The target was a Spy/CpxP family protein refolding chaperone from Coprobacter: MNRILMLLFMCMPVMLWAQRLPVHEKQKELQERMVEVSLSEIQERLSLTEMQISQLRPVYKQYQKKVARLNMQNHKLFNRMNADTLSDEQAKTILREYLDRERKLYALNKQYMDNLLEILSPQQVIKLYQSDSDIKRKIRMEYLRRTGKPKR

The starting design was a 63-residue minibinder: MTKEEFQNAALEFADQGEPSFEYYMEKFINEGVDEEDLEEMFSEGFDFLFDILQDLYGKPSPQ

In silico complex, binder last:
């Protein structure tokens, strides 16, 4: 089989598969892009050395993955139910589960901050949180601007 | 599905990176939106957010 024929054979299924690519892959790619943007902005805004950003990267990525998982579970907990259909016992169980997840989020956030303080000064940790918040705000504002909704 | 509800879903994803695609698909299907239309709308929404990220934080443009 010549190299041109083999390349064409391998490319054809990929093109057909890409045209049917589920939106889940786009969601994953968007999340990965968000992490790249956030780390680049943190490095610039905090004036991090290459050593510091390389130490930060795995800590940041691991936290974003873990916190997204916990937050997604909280959304599923409340947003799939009609409260009018719940008994008091069912509602109490759901509220206890919510508080248990909030406790887990606190523990995760504390561990994250402790890990950040091993690499960064306390002032730099605050600037990291400000950088993340600023990025999300800018994206929200730009989204609303392009869709015709004025900023309030 | 209303424009505001779709905007809120896309903004929540951008803000927290966390609402599952599956949750919003299920919600809007239960509200009567066609599944193929939803997939197209979310695909377009994600492309729109990619464009925003590229314009705000993409590679430095040659001057």
């Amino acid at each position: 089989m010549n190299r041109i024929l083999m390349l064409l054979f391998m490319c054809m299924p990929v093109m057909l598969w890409a045209q049917r690519l589920p939106v889940h892959e786009k969601q994953k790619e968007l999340q990965e892009r968000m992490v790249e943007v956030s780390l680049s902005e943190i490095q610039e805004r905090l004036s991090l050395t290459e050593m510091q950003i390389s130490q930060l990267r795995p800590v940041y990525k691991q936290y974003q993955k873990k916190v997204a998982r916990l937050n997604m579970q909280n959304h599923k907990l409340f947003n799939r139910m009609n409260a009018d259909t719940l008994s008091d016992e069912q509602a109490k169980t759901i509220l206890r589960e919510y508080l248990d997840r909030e406790r887990k989020l606190y523990a995760l956030n504390k561990q994250y901050m402790d890990n950040l303080l091993e690499i960064l000064s306390p002032q730099q940790v605050i600037k990291l949180y400000q950088s993340d918040s600023d990025i999300k705000r800018k994206i929200r504002m730009e989204y609303l601007r392009r869709t015709g909704k004025p900023k309030r | 599905m209303t424009k505001e509800e779709f905007q809120n879903a896309a903004l929540e994803f951008a803000d927290q990176g966390e609402p599952s695609f599956e949750y919003y698909m299920e919600k809007f299907i239960n509200e009567g939106v066609d599944e193929e239309d939803l997939e197209e709308m979310f695909s377009e929404g994600f492309d729109f957010l990619f464009d925003i990220l590229q314009d705000l934080y993409g590679k430095p443009s040659p001057q």

The site was largely helical. The binder's third helix lay against target Val23 to Glu41 and Ile135 to Thr147, where hydrophobic side chains mingle with charged ones. Its first two helices added contacts with these stretches and reached target His75, Asn79 and Arg80. All structures and mutation effects here were computed by a prediction model, not measured. Each variant was made from, and compared with, the best design so far.

Binder Glu18 to Trp, in the second helix, was predicted to be neutral. The glutamate had no consistent partner, and the indole only grazed target Gln27 and Gln31, probably burying too little surface to matter.

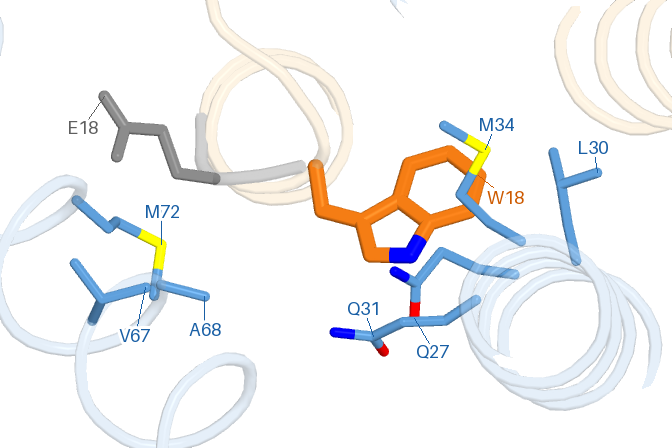
Glu18 to Trp, with the old side chain in gray, the new one in orange, and target residues including Gln27 and Gln31 in blue. In every panel, a dashed line is a polar contact in that particular model; the text follows the consensus of the predictions, so the two can differ.

Ile52 to Lys, in the binder's third helix, was predicted to impair binding. Isoleucine had nestled among target Ile139, Glu142, Tyr143 and Arg146. The lysine variant could not be placed reliably, so its contacts are unknown, but a long, charged chain may fit this niche poorly.

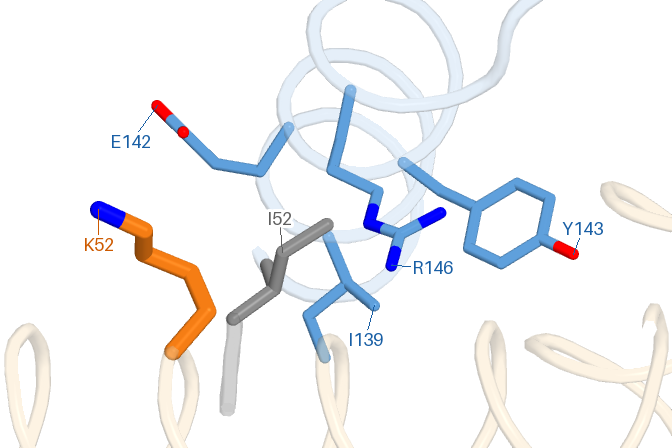
Ile52 to Lys, with target Ile139, Glu142, Tyr143 and Arg146.

Changing Leu49 to Tyr, in the same helix, left predicted affinity about level. Both side chains touched target Leu30, while the ring exchanged target Tyr143 for Ile139, suggesting room for more than one hydrophobic shape.

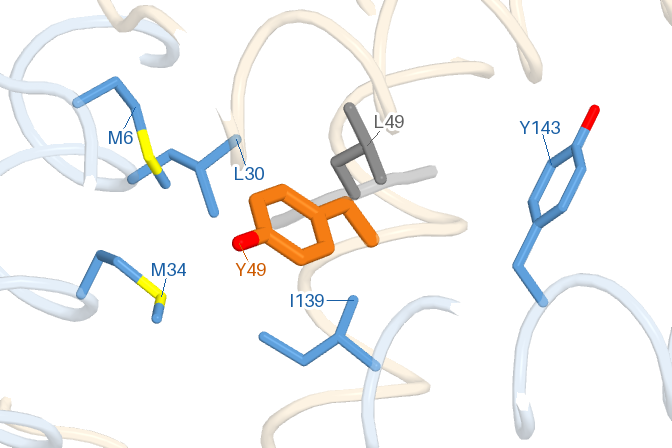
Leu49 to Tyr, with target Leu30, Met34, Ile139 and Tyr143.

With binder Asp47 to Pro, predicted affinity fell sharply. The aspartate had formed a salt bridge with target Lys26, and the variant gave no trustworthy arrangement of the complex. Proline both removes the charge and lacks the backbone NH that a helix uses, so damage to the third helix may have contributed.

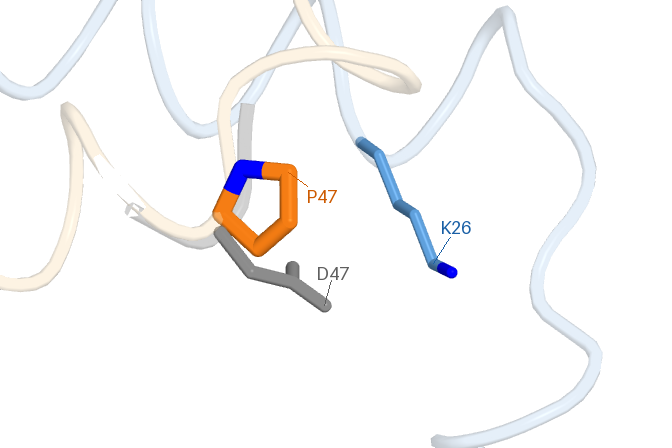
Asp47 to Pro, with target Lys26.

Tyr57 to Leu, late in the binder's third helix, scored about the same as the starting design. Tyrosine had reached target Val37, Glu41 and Ile135, whereas leucine kept only Val37. The ring's extra reach seemed dispensable, perhaps because binder Leu53 now also met Val37.

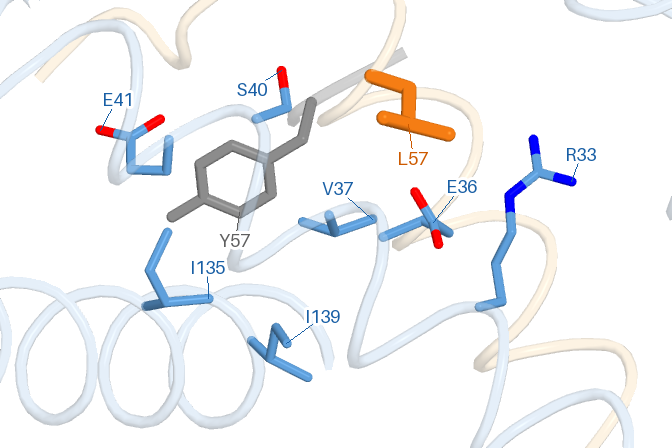
Tyr57 to Leu, with target Val37, Glu41, Ile135 and their neighbours.

Phe21 to Asn, in the binder's second helix, was predicted to be deleterious. The ring had rested against target Val23, His24 and Gln27, while asparagine offered a hydrogen bond to Gln27. Even with new hydrogen bonds elsewhere, polar contacts apparently could not replace the lost packing.

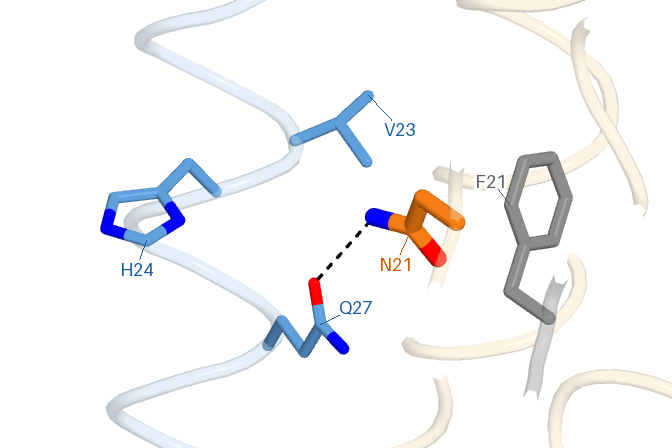
Phe21 to Asn, with target Val23, His24 and Gln27.

Lys59 to Phe, in the loop after the binder's third helix, greatly increased predicted affinity. Lysine had made no lasting contact, but phenylalanine lay against target Arg33 and Val37. An aromatic ring can cover both a valine and the hydrocarbon stem of an arginine, which plausibly explains the gain. Farther away, binder Glu12 met target Met72, and binder Gln16 engaged target Ala68 and Asn71. This variant replaced the start as the best design so far.

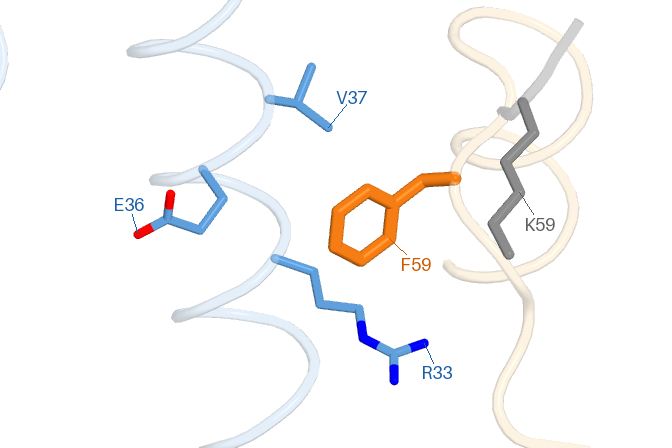
Lys59 to Phe, with target Arg33, Glu36 and Val37 and the old binder laid onto the new pose.

Predicted affinity decreased with Gln16 to Ser, in the binder's first helix. Glutamine had touched target Ala68 and Met72 and hydrogen-bonded to Asn71. Serine held none of these contacts, probably being too short, and binder Glu12 and Tyr23 also lost their packing against Met72.

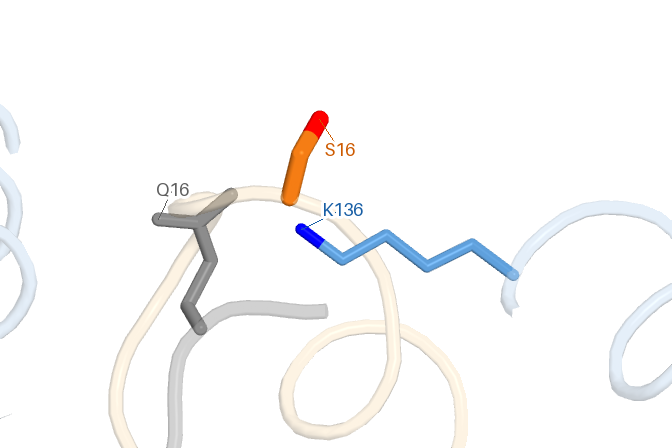
Gln16 to Ser, with target Lys136 and the old binder superimposed on the new pose.

Next door on the binder, Asp15 to Phe was predicted to be neutral. Aspartate had only brushed target Lys136 in this background, whereas the ring settled against Met34, Lys136 and Ile139. The contacts do not explain why the added packing brought no benefit.

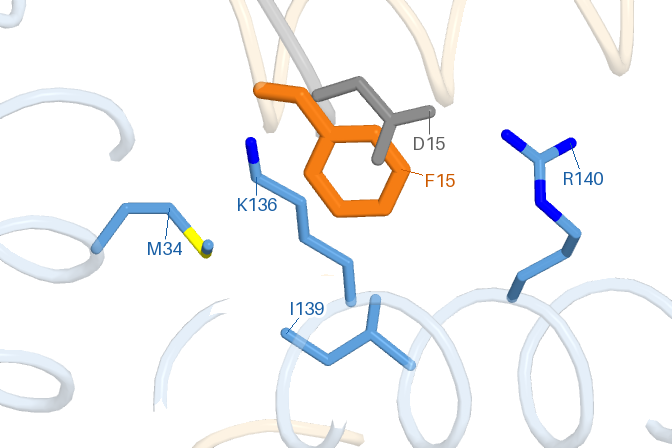
Asp15 to Phe, with target Met34, Lys136, Ile139 and Arg140.

Phe46 to Gln, in the binder's third helix, was far inferior by the score. Phenylalanine had sat among target Val23, Lys26, Gln27 and Leu30. Glutamine still reached them all, but met Gln27 and the Val23 backbone through hydrogen bonds, and binder Phe21 lost its contact with Gln27. This patch seems to favor a broad nonpolar face, since a polar group must give up bonds to water before it can bond to the target.

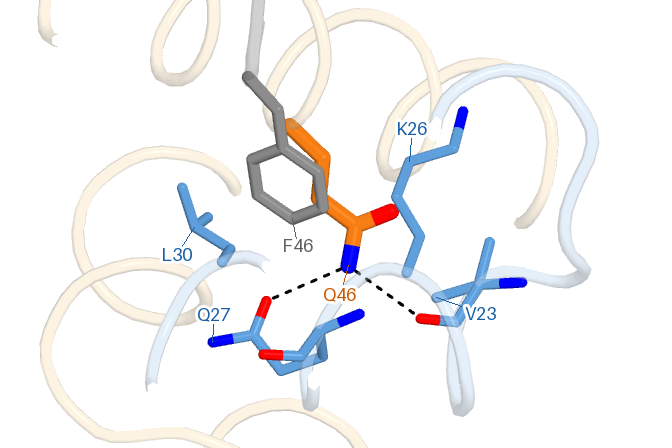
Phe46 to Gln, with target Val23, Lys26, Gln27 and Leu30.

Ser20 to Ala, in the binder's second helix, was predicted to improve binding. Both residues touched target Met72, so no new contact accounts for the result. Alanine favors helices more than serine does, and its methyl group may better suit a nonpolar methionine. The mutation was carried forward alongside Phe59.

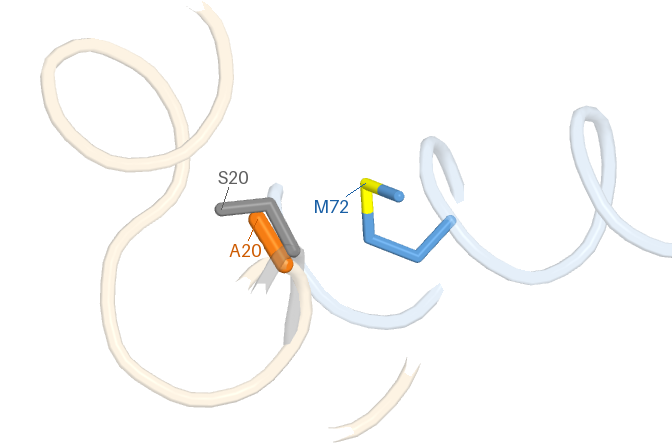
Ser20 to Ala, with target Met72.

Glu39 to Lys, in the binder's third helix, made little difference to predicted affinity. Either side chain leaned on target Val23, a contact that presumably depends on carbon atoms more than on charge. A salt bridge between binder Glu26 and target Lys76 disappeared without evident cost.

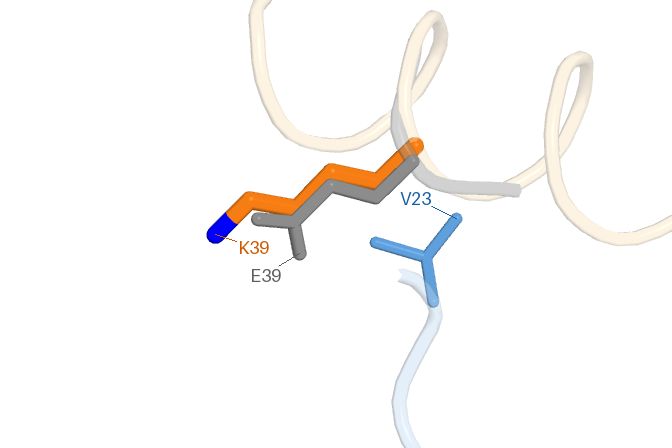
Glu39 to Lys, with target Val23.

With Phe13 to Ser, in the binder's first helix, predicted affinity rose. The ring's packing against target Gln27 and Leu30 gave way to a backbone hydrogen bond with Gln27. Binder Ala14 now met Leu30, binder Asn8 hydrogen-bonded to target Arg140, and binder Asp15 formed a salt bridge with target Lys136, although some packing at target Asn71 and Met72 was lost. Removing bulk may have let the helix seat more favorably. Ser13 joined the best design so far.

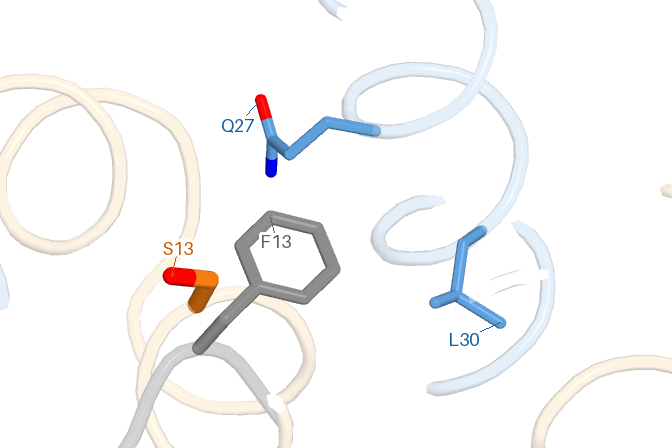
Phe13 to Ser, with target Gln27 and Leu30.

Ser43 to Ala, in the binder's third helix, was neutral by the score. Serine's hydrogen bond to target Lys26 was replaced by glancing contact with Val23 and Lys26, suggesting that the bond contributed little on balance.

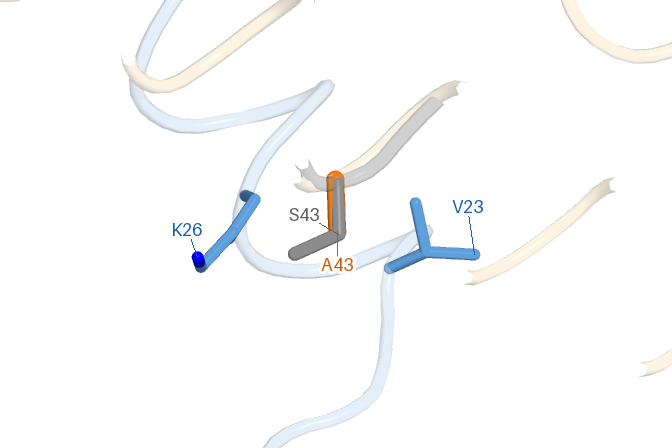
Ser43 to Ala, with target Val23 and Lys26.

Binder Glu18 to Pro left predicted affinity essentially unchanged. Glutamate had skimmed target Gln27 and Lys28, and proline rested on Lys28, while binder Glu26 lost its salt bridge to target Arg80. Proline is often tolerated at the beginning of a helix, as here, which may distinguish this position from 47.

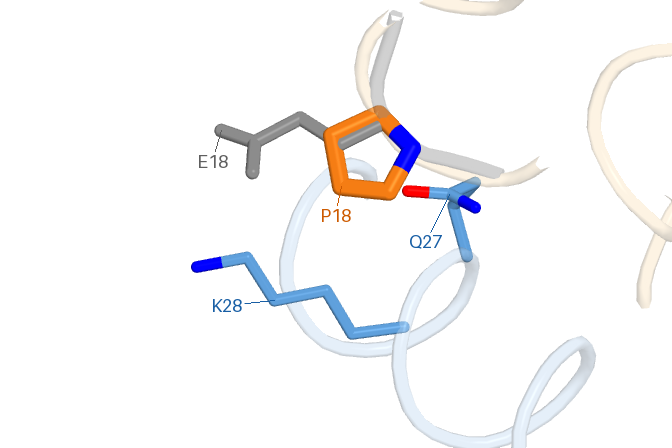
Glu18 to Pro, with target Gln27 and Lys28.

Binder Ile52 to Tyr was predicted to be strongly deleterious. Isoleucine had contacted target Glu142, Tyr143 and Arg146, whereas tyrosine met Ile139 and Glu142, and the binder shifted on the target. Together with the lysine result, this suggests a space suited to a compact hydrophobic side chain.

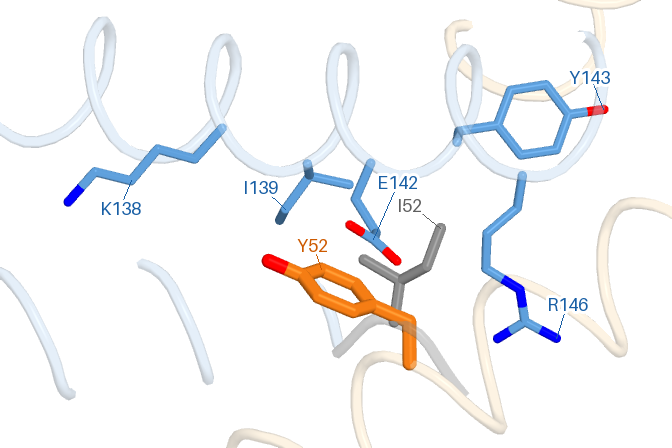
Ile52 to Tyr, with target Lys138, Ile139, Glu142, Tyr143 and Arg146.

Predicted affinity held steady with binder Gln16 to Asn. The shorter amide lost the hydrogen bond to target Asn71 but stayed against Ala68. Serine had lost both in an earlier background, so reaching the target surface may matter more than that particular bond.

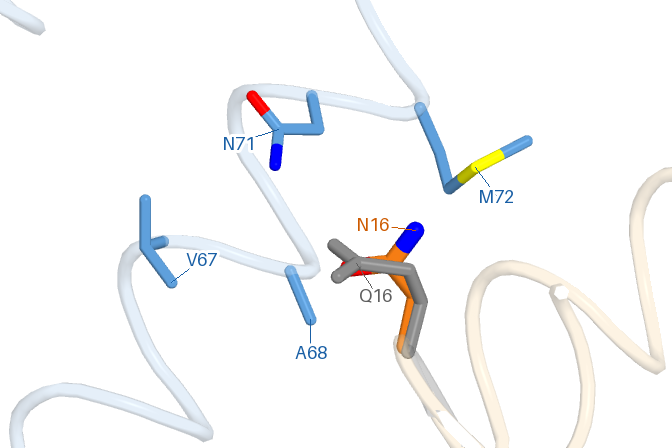
Gln16 to Asn, with target Val67, Ala68, Asn71 and Met72.

The best design overall combined Lys59 to Phe, Ser20 to Ala and Phe13 to Ser. It was far superior to the start by the score, and its interface was modelled with confidence.

Its sequence was: MTKEEFQNAALESADQGEPAFEYYMEKFINEGVDEEDLEEMFSEGFDFLFDILQDLYGFPSPQ

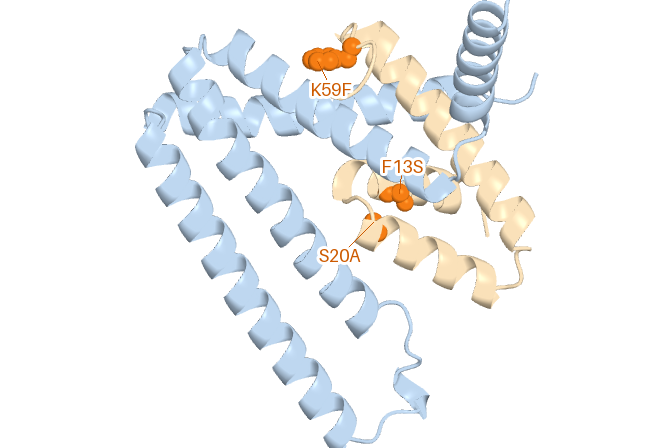
The final complex, with the target in pale blue, the binder in pale orange, and side chains that differ from the start as orange spheres.

Against this target, the predictions favor well-fitted nonpolar packing. That means aromatic rings at binder positions 21 and 46 for the patch from target Val23 to Leu30, a compact isoleucine at 52 beside target Tyr143, and phenylalanine at 59 over target Arg33 and Val37. They also favor small residues at binder positions 13 and 20, serine and alanine respectively, and a side chain at 16 long enough to reach target Ala68. Binder positions 15, 18, 39, 43, 49 and 57 accepted the substitutions tried without predicted gain. The changes to avoid, by these predictions, are polar replacements for the rings at 21 and 46, long charged or bulky residues at 52, serine at 16, and proline in place of the helical Asp47 that pairs with target Lys26.